# Mutating a minibinder against a Streptomyces oxygenase

The target is a 2OG-Fe(II) oxygenase family protein from Streptomyces. Its site combines a helix bearing charged and hydrophobic side chains with neighboring strands and loops.

Target sequence: MERAGGPGKDFGYKAETSGELTSWGDPSADRLTRWVARTAHQVVEALTHKSLAAAYTESLQREAGHSTDAGEEPERRVGVAVSRSWASLYRPGDNHEAHFHPNTALAAIYYVSAPKTCELDLLDPRPYVDYFDPGISLAGDRHRVRISCLPGELVIFPGWVRHAVPPYTDDGIRISLSWNLNYTAHG

Starting binder, 93 residues: GRSLASVDFRFPDFGLILRIRFYKLGGIIIFVHLPRPEGDDEDVLDNFFSDEYKIRIELEEIDDDEYEATVSLIRTDDDGERPIEVSTERFRL

Modelled complex:
């Protein structure tokens, strides 16, 4: 199932493939990729309470300073497409510092293999929240949530969510697949 | 309280469990997990991941900090989309 897609990169703290997953020619990886995109579409509709096309049109109007009344705009064909896909390899002691995915609507991770669970930290997006701990927490001050995933599990989340992979302390290799997803519009 | 809810949506007729985690951080963040077979039928996942099936997620705040999510399993064919099974759960964030 796992394939190296072109020249890989080893960053010392993890390794990544540089080619797209679709270059592997693996029907299972292709099917998963389509399901990821379809599911991301449904996540956006659930959060906006609108069709993807309406939500996209309102977002464009908001940025331009116009009305968000999507009912007055022509229908557009809007979808979710993969903008980048790769596999990641973590060895004992490897990690990934907190980051988010710029210019990315949604991110997805599929956990291929690990000796145990795969840990993912989700971080409060507010700047400086984790820089200082005053000793008393107010409602809504900060949250770090650790999600434990098993091999064979997929997570999809917005691209702006800061996340990290804590230092990997188990023996063996941890492998995951990742996608960056964006909207496409055809009009 | 916690800002995270982990909710299992069960589709016993199809034989599938779908876990969705909801996280409140300003707005709501939805984490959709890969579905799992509810029973011993290994073919369920192959069936589900064909191009004939999708899910639909509907989320509604029904009271302060209380939500209702409905997940519909949809079959798609030449004539359109047909809901075949629905699961609804309530949770707090």
């Amino acid at each position: 199932m796992e394939r190296a897609g072109g020249p890989g990169k080893d960053f010392g703290y993890k390794a990544e493939t540089s080619g797209e997953l679709t270059s592997w020619g693996d029907p299972s990886a292709d099917r998963l990729t389509r399901w990821v995109a379809r599911t991301a579409h449904q996540v956006v509709e659930a959060l906006t309470h609108k069709s993807l096309a309406a939500a996209y049109t309102e977002s464009l109007q908001r940025e331009a300073g116009h009305s968000t009344d999507a009912g007055e705009e022509p229908e557009r064909r809007v979808g979710v497409a993969v903008s980048r896909s790769w596999a990641s390899l973590y060895r004992p002691g490897d990690n990934h510092e907190a980051h988010f995915h710029p210019n990315t609507a949604l991110a997805a991770i599929y956990y291929v293999s690990a000796p145990k669970t795969c840990e993912l930290d989700l971080l409060d997006p507010r700047p400086y929240v984790d820089y200082f701990d005053p000793g008393i927490s107010l409602a809504g001050d900060r949250h770090r949530v650790r999600i434990s995933c098993l091999p064979g599990e997929l997570v999809i989340f917005p691209g702006w969510v800061r996340h990290a992979v804590p230092p990997y302390t188990d023996d063996g290799i941890r492998i995951s697949l990742s996608w960056n997803l964006n909207y496409t519009a055809h009009g | 309280g916690r800002s995270l809810a982990s909710v299992d949506f069960r589709f016993p007729d199809f034989g599938l469990i779908l876990r969705i985690r909801f996280y409140k951080l300003g707005g709501i963040i939805i984490f959709v997990h890969l579905p799992r077979p509810e029973g011993d039928d290994e073919d369920v996942l192959d069936n589900f991941f064909s191009d004939e099936y999708k899910i639909r997620i509907e989320l509604e705040e029904i009271d302060d900090d209380e939500y209702e999510a409905t997940v519909s399993l949809i079959r798609t064919d030449d004539d359109g989309e047909r809901p075949i099974e629905v699961s609804t759960e309530r949770f707090r964030l």

All structures and binding outcomes here are computed, not measured. Each step mutates the incumbent, the best design so far, and is judged against it.

## I55V

Binder Ile55, on strand 4, grazes target Thr39 and Gln42. Does I55V bind better or worse?

Result: Worse; predicted binding drops. Valine only brushes Gln42, and binder Phe31 loses target Phe157. The shorter side chain may reach the helix less well.

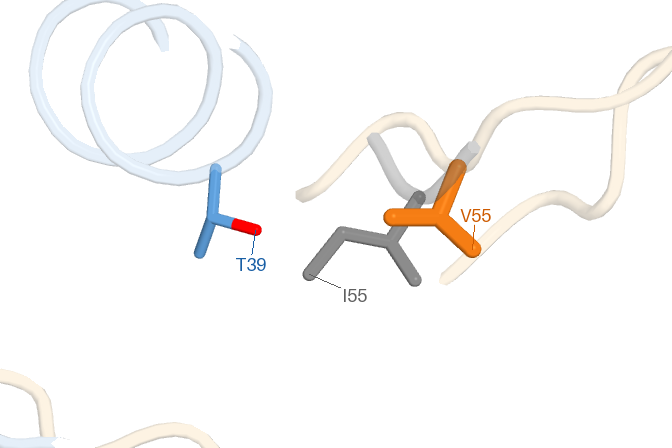
I55V beside Thr39, with the old side chain gray, the new one orange and target residues blue. Dashes in these pictures mark polar contacts in a single prediction; only those that persist from model to model count as bonds in the text.

## I28L and I57V

Binder Ile28, on strand 3, packs against target Leu47, and Ile57, on strand 4, against target Ala46. Keep or cut I28L with I57V?

Result: Cut; modelled binding worsens. Val57 retains Ala46, but Leu28 hardly reaches Leu47. Looser packing may be responsible, though neither mutation is tested alone.

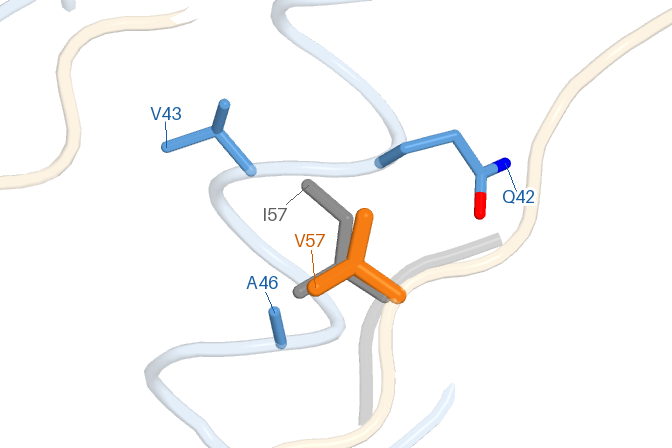
I57V with target Gln42, Val43 and Ala46.

## S3N and F49L

Binder Ser3, in a loop, has no stable target contact, while Phe49, on helix 1, rests on target Arg31 and Trp35. Is S3N with F49L an improvement?

Result: Yes, a predicted improvement, and both mutations enter the incumbent. Asn3 makes no lasting contact. Leu49 keeps the old packing, the binder backbone at 49, 50 and 53 gains hydrogen bonds to target Arg38, and binder Ile55 settles on target Thr39. Smaller leucine may let the backbone approach, but its effect is not isolated.

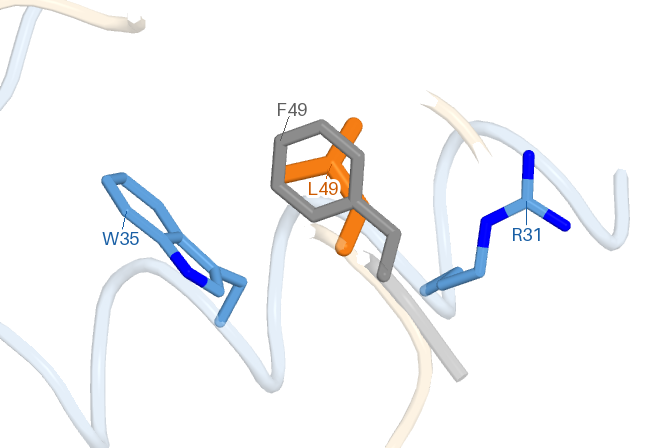
F49L with target Arg31 and Trp35.

## I28L and L49F

Binder Ile28 contacts target Leu47, while Leu49 contacts target Arg31, Trp35 and Arg38. What is the impact of I28L with L49F?

Result: Most likely negative for predicted binding. Leu28 keeps Leu47, but Phe49 holds only Trp35, and the backbone bonds from 49 and 50 to Arg38 vanish. This fits a preference for leucine at 49, although I28L may contribute.

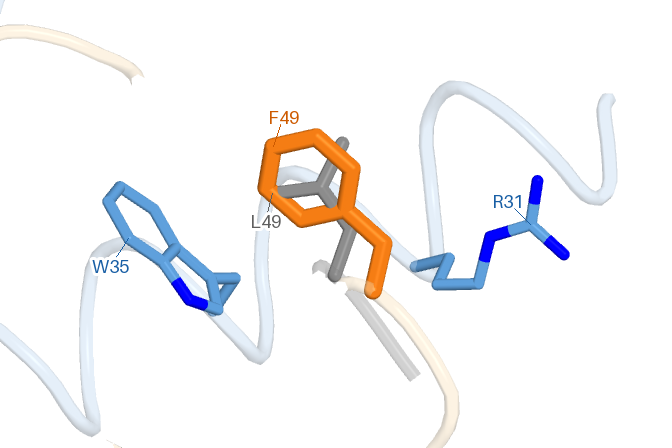
L49F with target Arg31 and Trp35.

## D51F

Binder Asp51, in a loop, forms salt bridges with target Arg34 and Arg38. Does D51F bind better or worse?

Result: Worse; computed binding falls. Phenylalanine finds no steady partner, and binder Leu49 loses its bond to Arg38. The arginines probably favor a negative charge here.

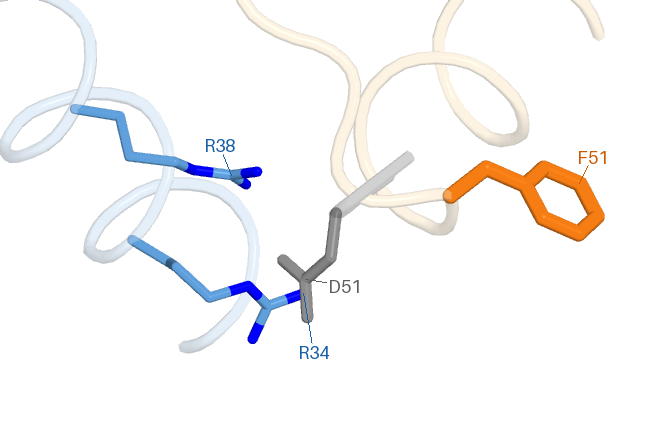
D51F with target Arg34 and Arg38.

## Y53Q

Binder Tyr53, on strand 4, hydrogen-bonds through its backbone to target Arg38. What is the call on Y53Q?

Result: Cut; predicted binding weakens. Glutamine only skims Arg38, and binder Ile55 no longer packs against target Thr39. The ring may help indirectly by positioning the backbone.

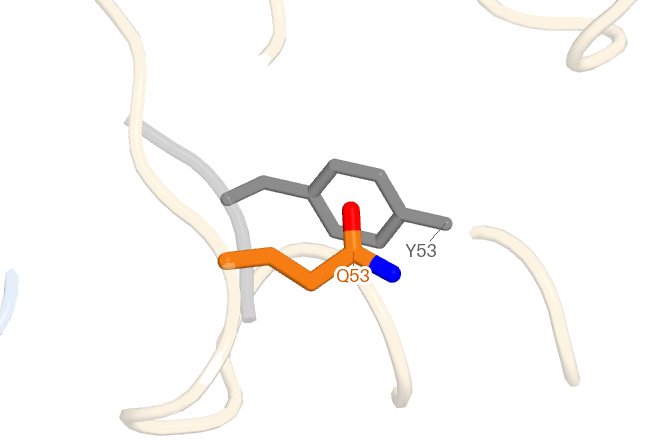
Y53Q, with no target residue near enough to draw.

## H33N and I55L

Binder His33, on strand 3, lies against target Val155, and Ile55 against target Thr39. Does H33N with I55L improve binding?

Result: No, a predicted regression. Asn33 hydrogen-bonds to target Glu153 and pairs backbones with Leu154, but Leu55 only grazes target Trp35 and Gln42, and binder Tyr53 releases Arg38. Losses along the helix may outweigh the new bonds; either mutation could be responsible.

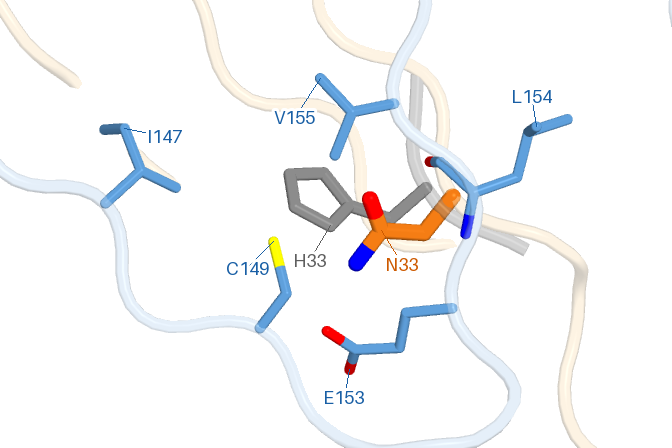
H33N with target Ile147, Cys149, Glu153, Leu154 and Val155.

## F31S and D51Y

Binder Phe31, on strand 3, nestles against target Leu122, Ile147 and Phe157, while Asp51 pairs with target Arg34 and Arg38. How do F31S and D51Y affect binding?

Result: Negatively, the prediction suggests. Ser31 barely meets the target strand, and Tyr51 offers a backbone bond to Arg38 but no salt bridges. Lost hydrophobic bulk and lost charge are both plausible causes.

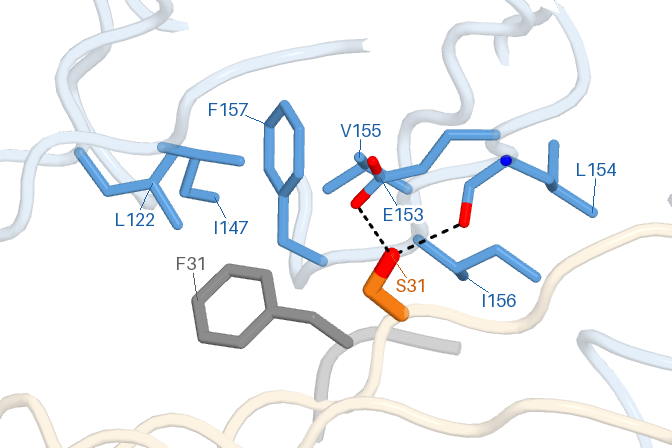
F31S with nearby target residues, including Leu122, Ile147 and Phe157.

## L59A

Binder Leu59, on strand 4, makes a backbone hydrogen bond to target His49. Is L59A better or worse?

Result: Worse; expected binding declines. The bond disappears, as does binder Ile55's packing against target Thr39. Alanine has the same backbone atoms, so leucine's side chain may help hold the strand in place.

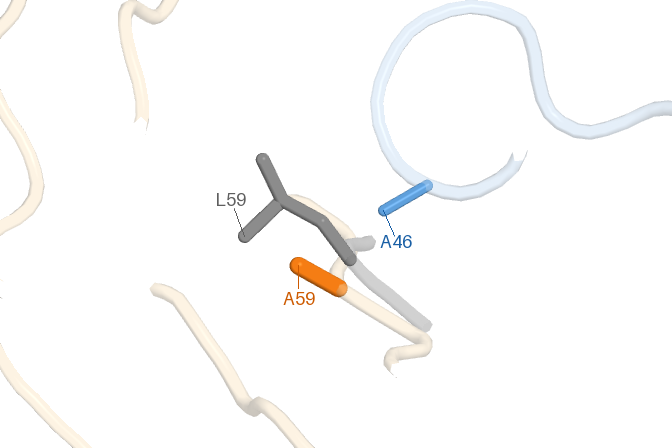
L59A with target Ala46.

## L4M

Binder Leu4, on strand 1, brushes target Val145. Keep L4M, cut it, or remain indifferent?

Result: Indifferent; predicted binding is flat, and the incumbent stays. Methionine makes no stable contact, suggesting that this peripheral position contributes little.

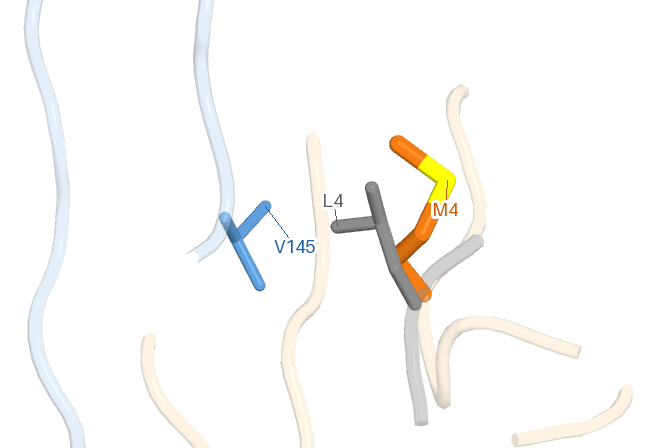
L4M with target Val145.

## R21I

Binder Arg21, on strand 2, leans on target Ile147. Is R21I an improvement?

Result: No, a large predicted regression. Isoleucine packs against target Leu122, Val145 and Ile147, but the binder shifts, breaking the Asp51 bridge to target Arg34 and the Tyr53 bond to target Arg38. Extra local packing apparently fails to repay these distant losses.

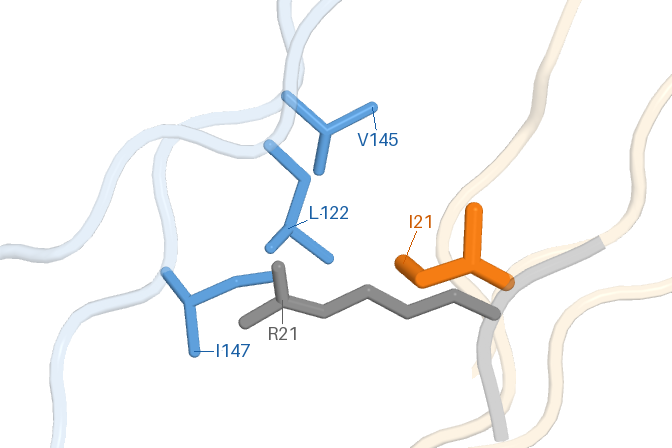
R21I with target Leu122, Val145 and Ile147, the old binder overlaid on the new pose.

## F48Y

Binder Phe48, on helix 1, sits against target Trp35. What effect does F48Y have?

Result: Probably negative, by the prediction. Tyrosine keeps Trp35, while binder Ile29 loses target Pro158, Trp160 and Val161. The local contacts do not explain why a hydroxyl should do this.

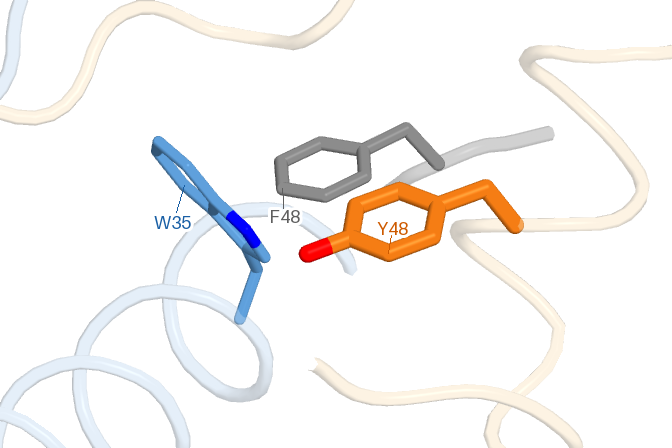
F48Y with target Trp35.

## D51F and R56F

Binder Asp51 bridges target Arg34 and Arg38, and Arg56, on strand 4, grazes target Gln42. Is D51F with R56F better or worse?

Result: Far worse; predicted binding drops sharply. No reliable binding arrangement emerges, so new contacts cannot be read. D51F alone costs less, suggesting that R56F adds to the damage.

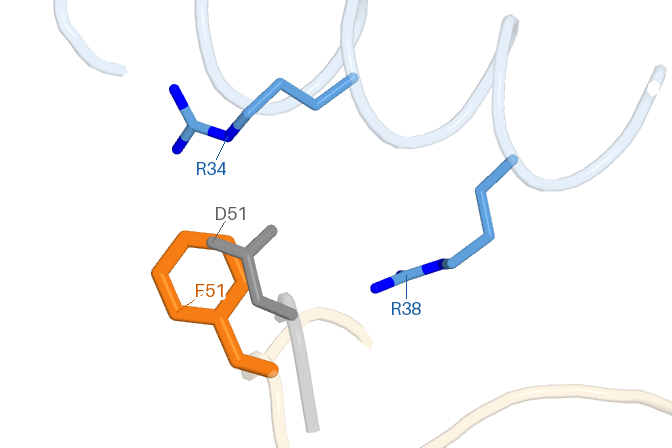
D51F with target Arg34 and Arg38.

## I55M

Binder Ile55 packs against target Thr39. What is the call on I55M?

Result: Indifferent; modelled binding holds level, and the incumbent stays. The binder shifts, with methionine lightly touching target Trp35, Thr39 and Gln42. Gains elsewhere, including a salt bridge from binder Arg21 to target Glu153, may offset the looser fit.

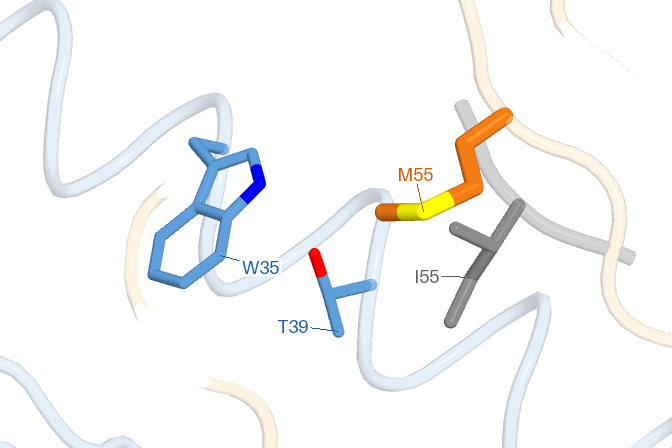
I55M with target Trp35 and Thr39.

## L25I and F31L

Binder Leu25, on strand 2, contacts target Pro125, and Phe31 contacts target Leu122, Ile147 and Phe157. Does L25I with F31L improve binding?

Result: No; predicted binding is about the same, so neither is kept. Ile25 meets target Asp124 and Pro125, and Leu31 moves to Val155. Both remain hydrophobic, which may explain the tolerance.

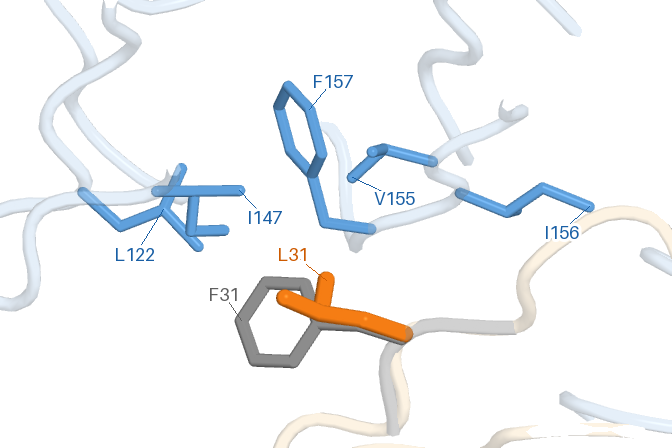
F31L with target Leu122, Ile147, Val155, Ile156 and Phe157.

## H33F

Binder His33 rests on target Val155. How would you describe the impact of H33F?

Result: Most likely positive for predicted binding, and H33F joins the incumbent. Phenylalanine packs against target Thr39, Val43, Leu154 and Ile156, and pairs backbones with Leu154. The binder shifts, so that its Phe31 now faces target Val43 and Leu47 and its Arg21 bridges to target Glu153. The nonpolar ring seems to suit the hydrophobic groove between helix and strand.

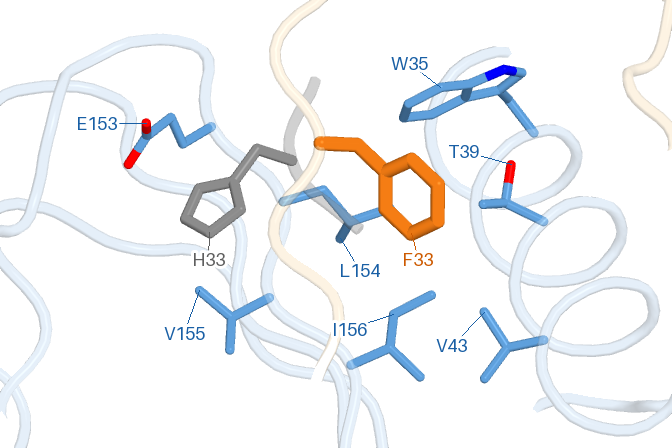
H33F with nearby target residues, including Thr39, Val43, Leu154 and Ile156.

## L25E and F33Y

Binder Leu25 now touches target Leu122, Leu123, Asp124, Arg144 and Val145, while Phe33 lies against target Thr39, Val43, Leu154 and Ile156. Is L25E with F33Y better or worse?

Result: Worse; predicted binding slips. Glu25 retains only Val145, and Tyr33 loses Ile156. Both add polarity to largely hydrophobic contacts, and either could explain the drop.

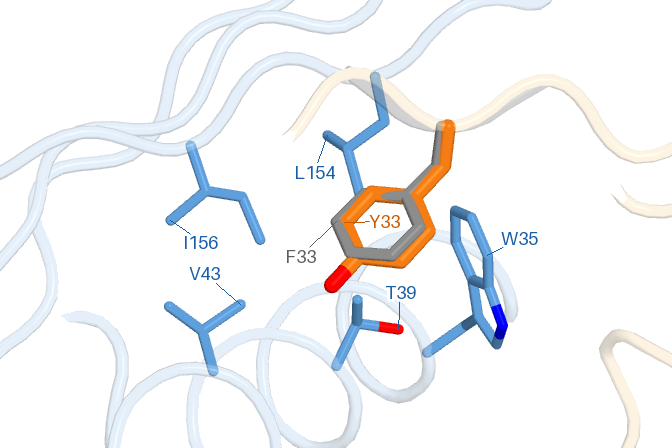
F33Y with target Trp35, Thr39, Val43, Leu154 and Ile156.

## The final design

The best design carries S3N, F49L and H33F. It is predicted to bind far better than the start, with a confidently modelled interface.

Final sequence: GRNLASVDFRFPDFGLILRIRFYKLGGIIIFVFLPRPEGDDEDVLDNFLSDEYKIRIELEEIDDDEYEATVSLIRTDDDGERPIEVSTERFRL

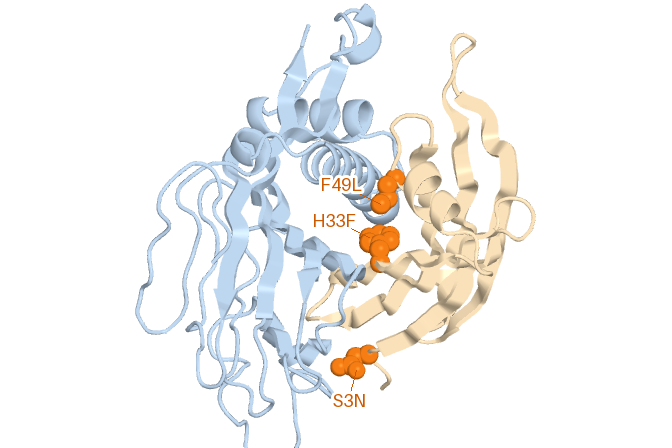
The final complex, with the target pale blue, the binder pale orange and mutated side chains as orange spheres.

## What this target wants

The predictions favor a hydrophobic binder strand whose backbone pairs with target Leu154 and Ile156. Phenylalanine at binder position 33 fills the adjacent groove, with Phe31 on target Val43 and Leu47 and Ile30 on target Leu122 and Phe157. Nearby, binder Tyr23 and Leu25 cover target Val145, while Arg21 pairs with target Glu153.

Along the target helix, the models favor binder Phe48 and Leu49 against Trp35, and acidic side chains at binder 46 and 51 facing Arg31, Arg34 and Arg38. Backbone bonds to target Arg38 and His49 also appear worth preserving, along with binder Tyr53 and Leu59, which help make them.

The predictions argue against replacing binder Asp51 with an aromatic, swapping Arg21 for isoleucine, adding a hydroxyl to Phe48, or shortening Ile55 or Leu59. Polar replacements at 25, 31 and 33 also look unfavorable, though each is tested only alongside another mutation.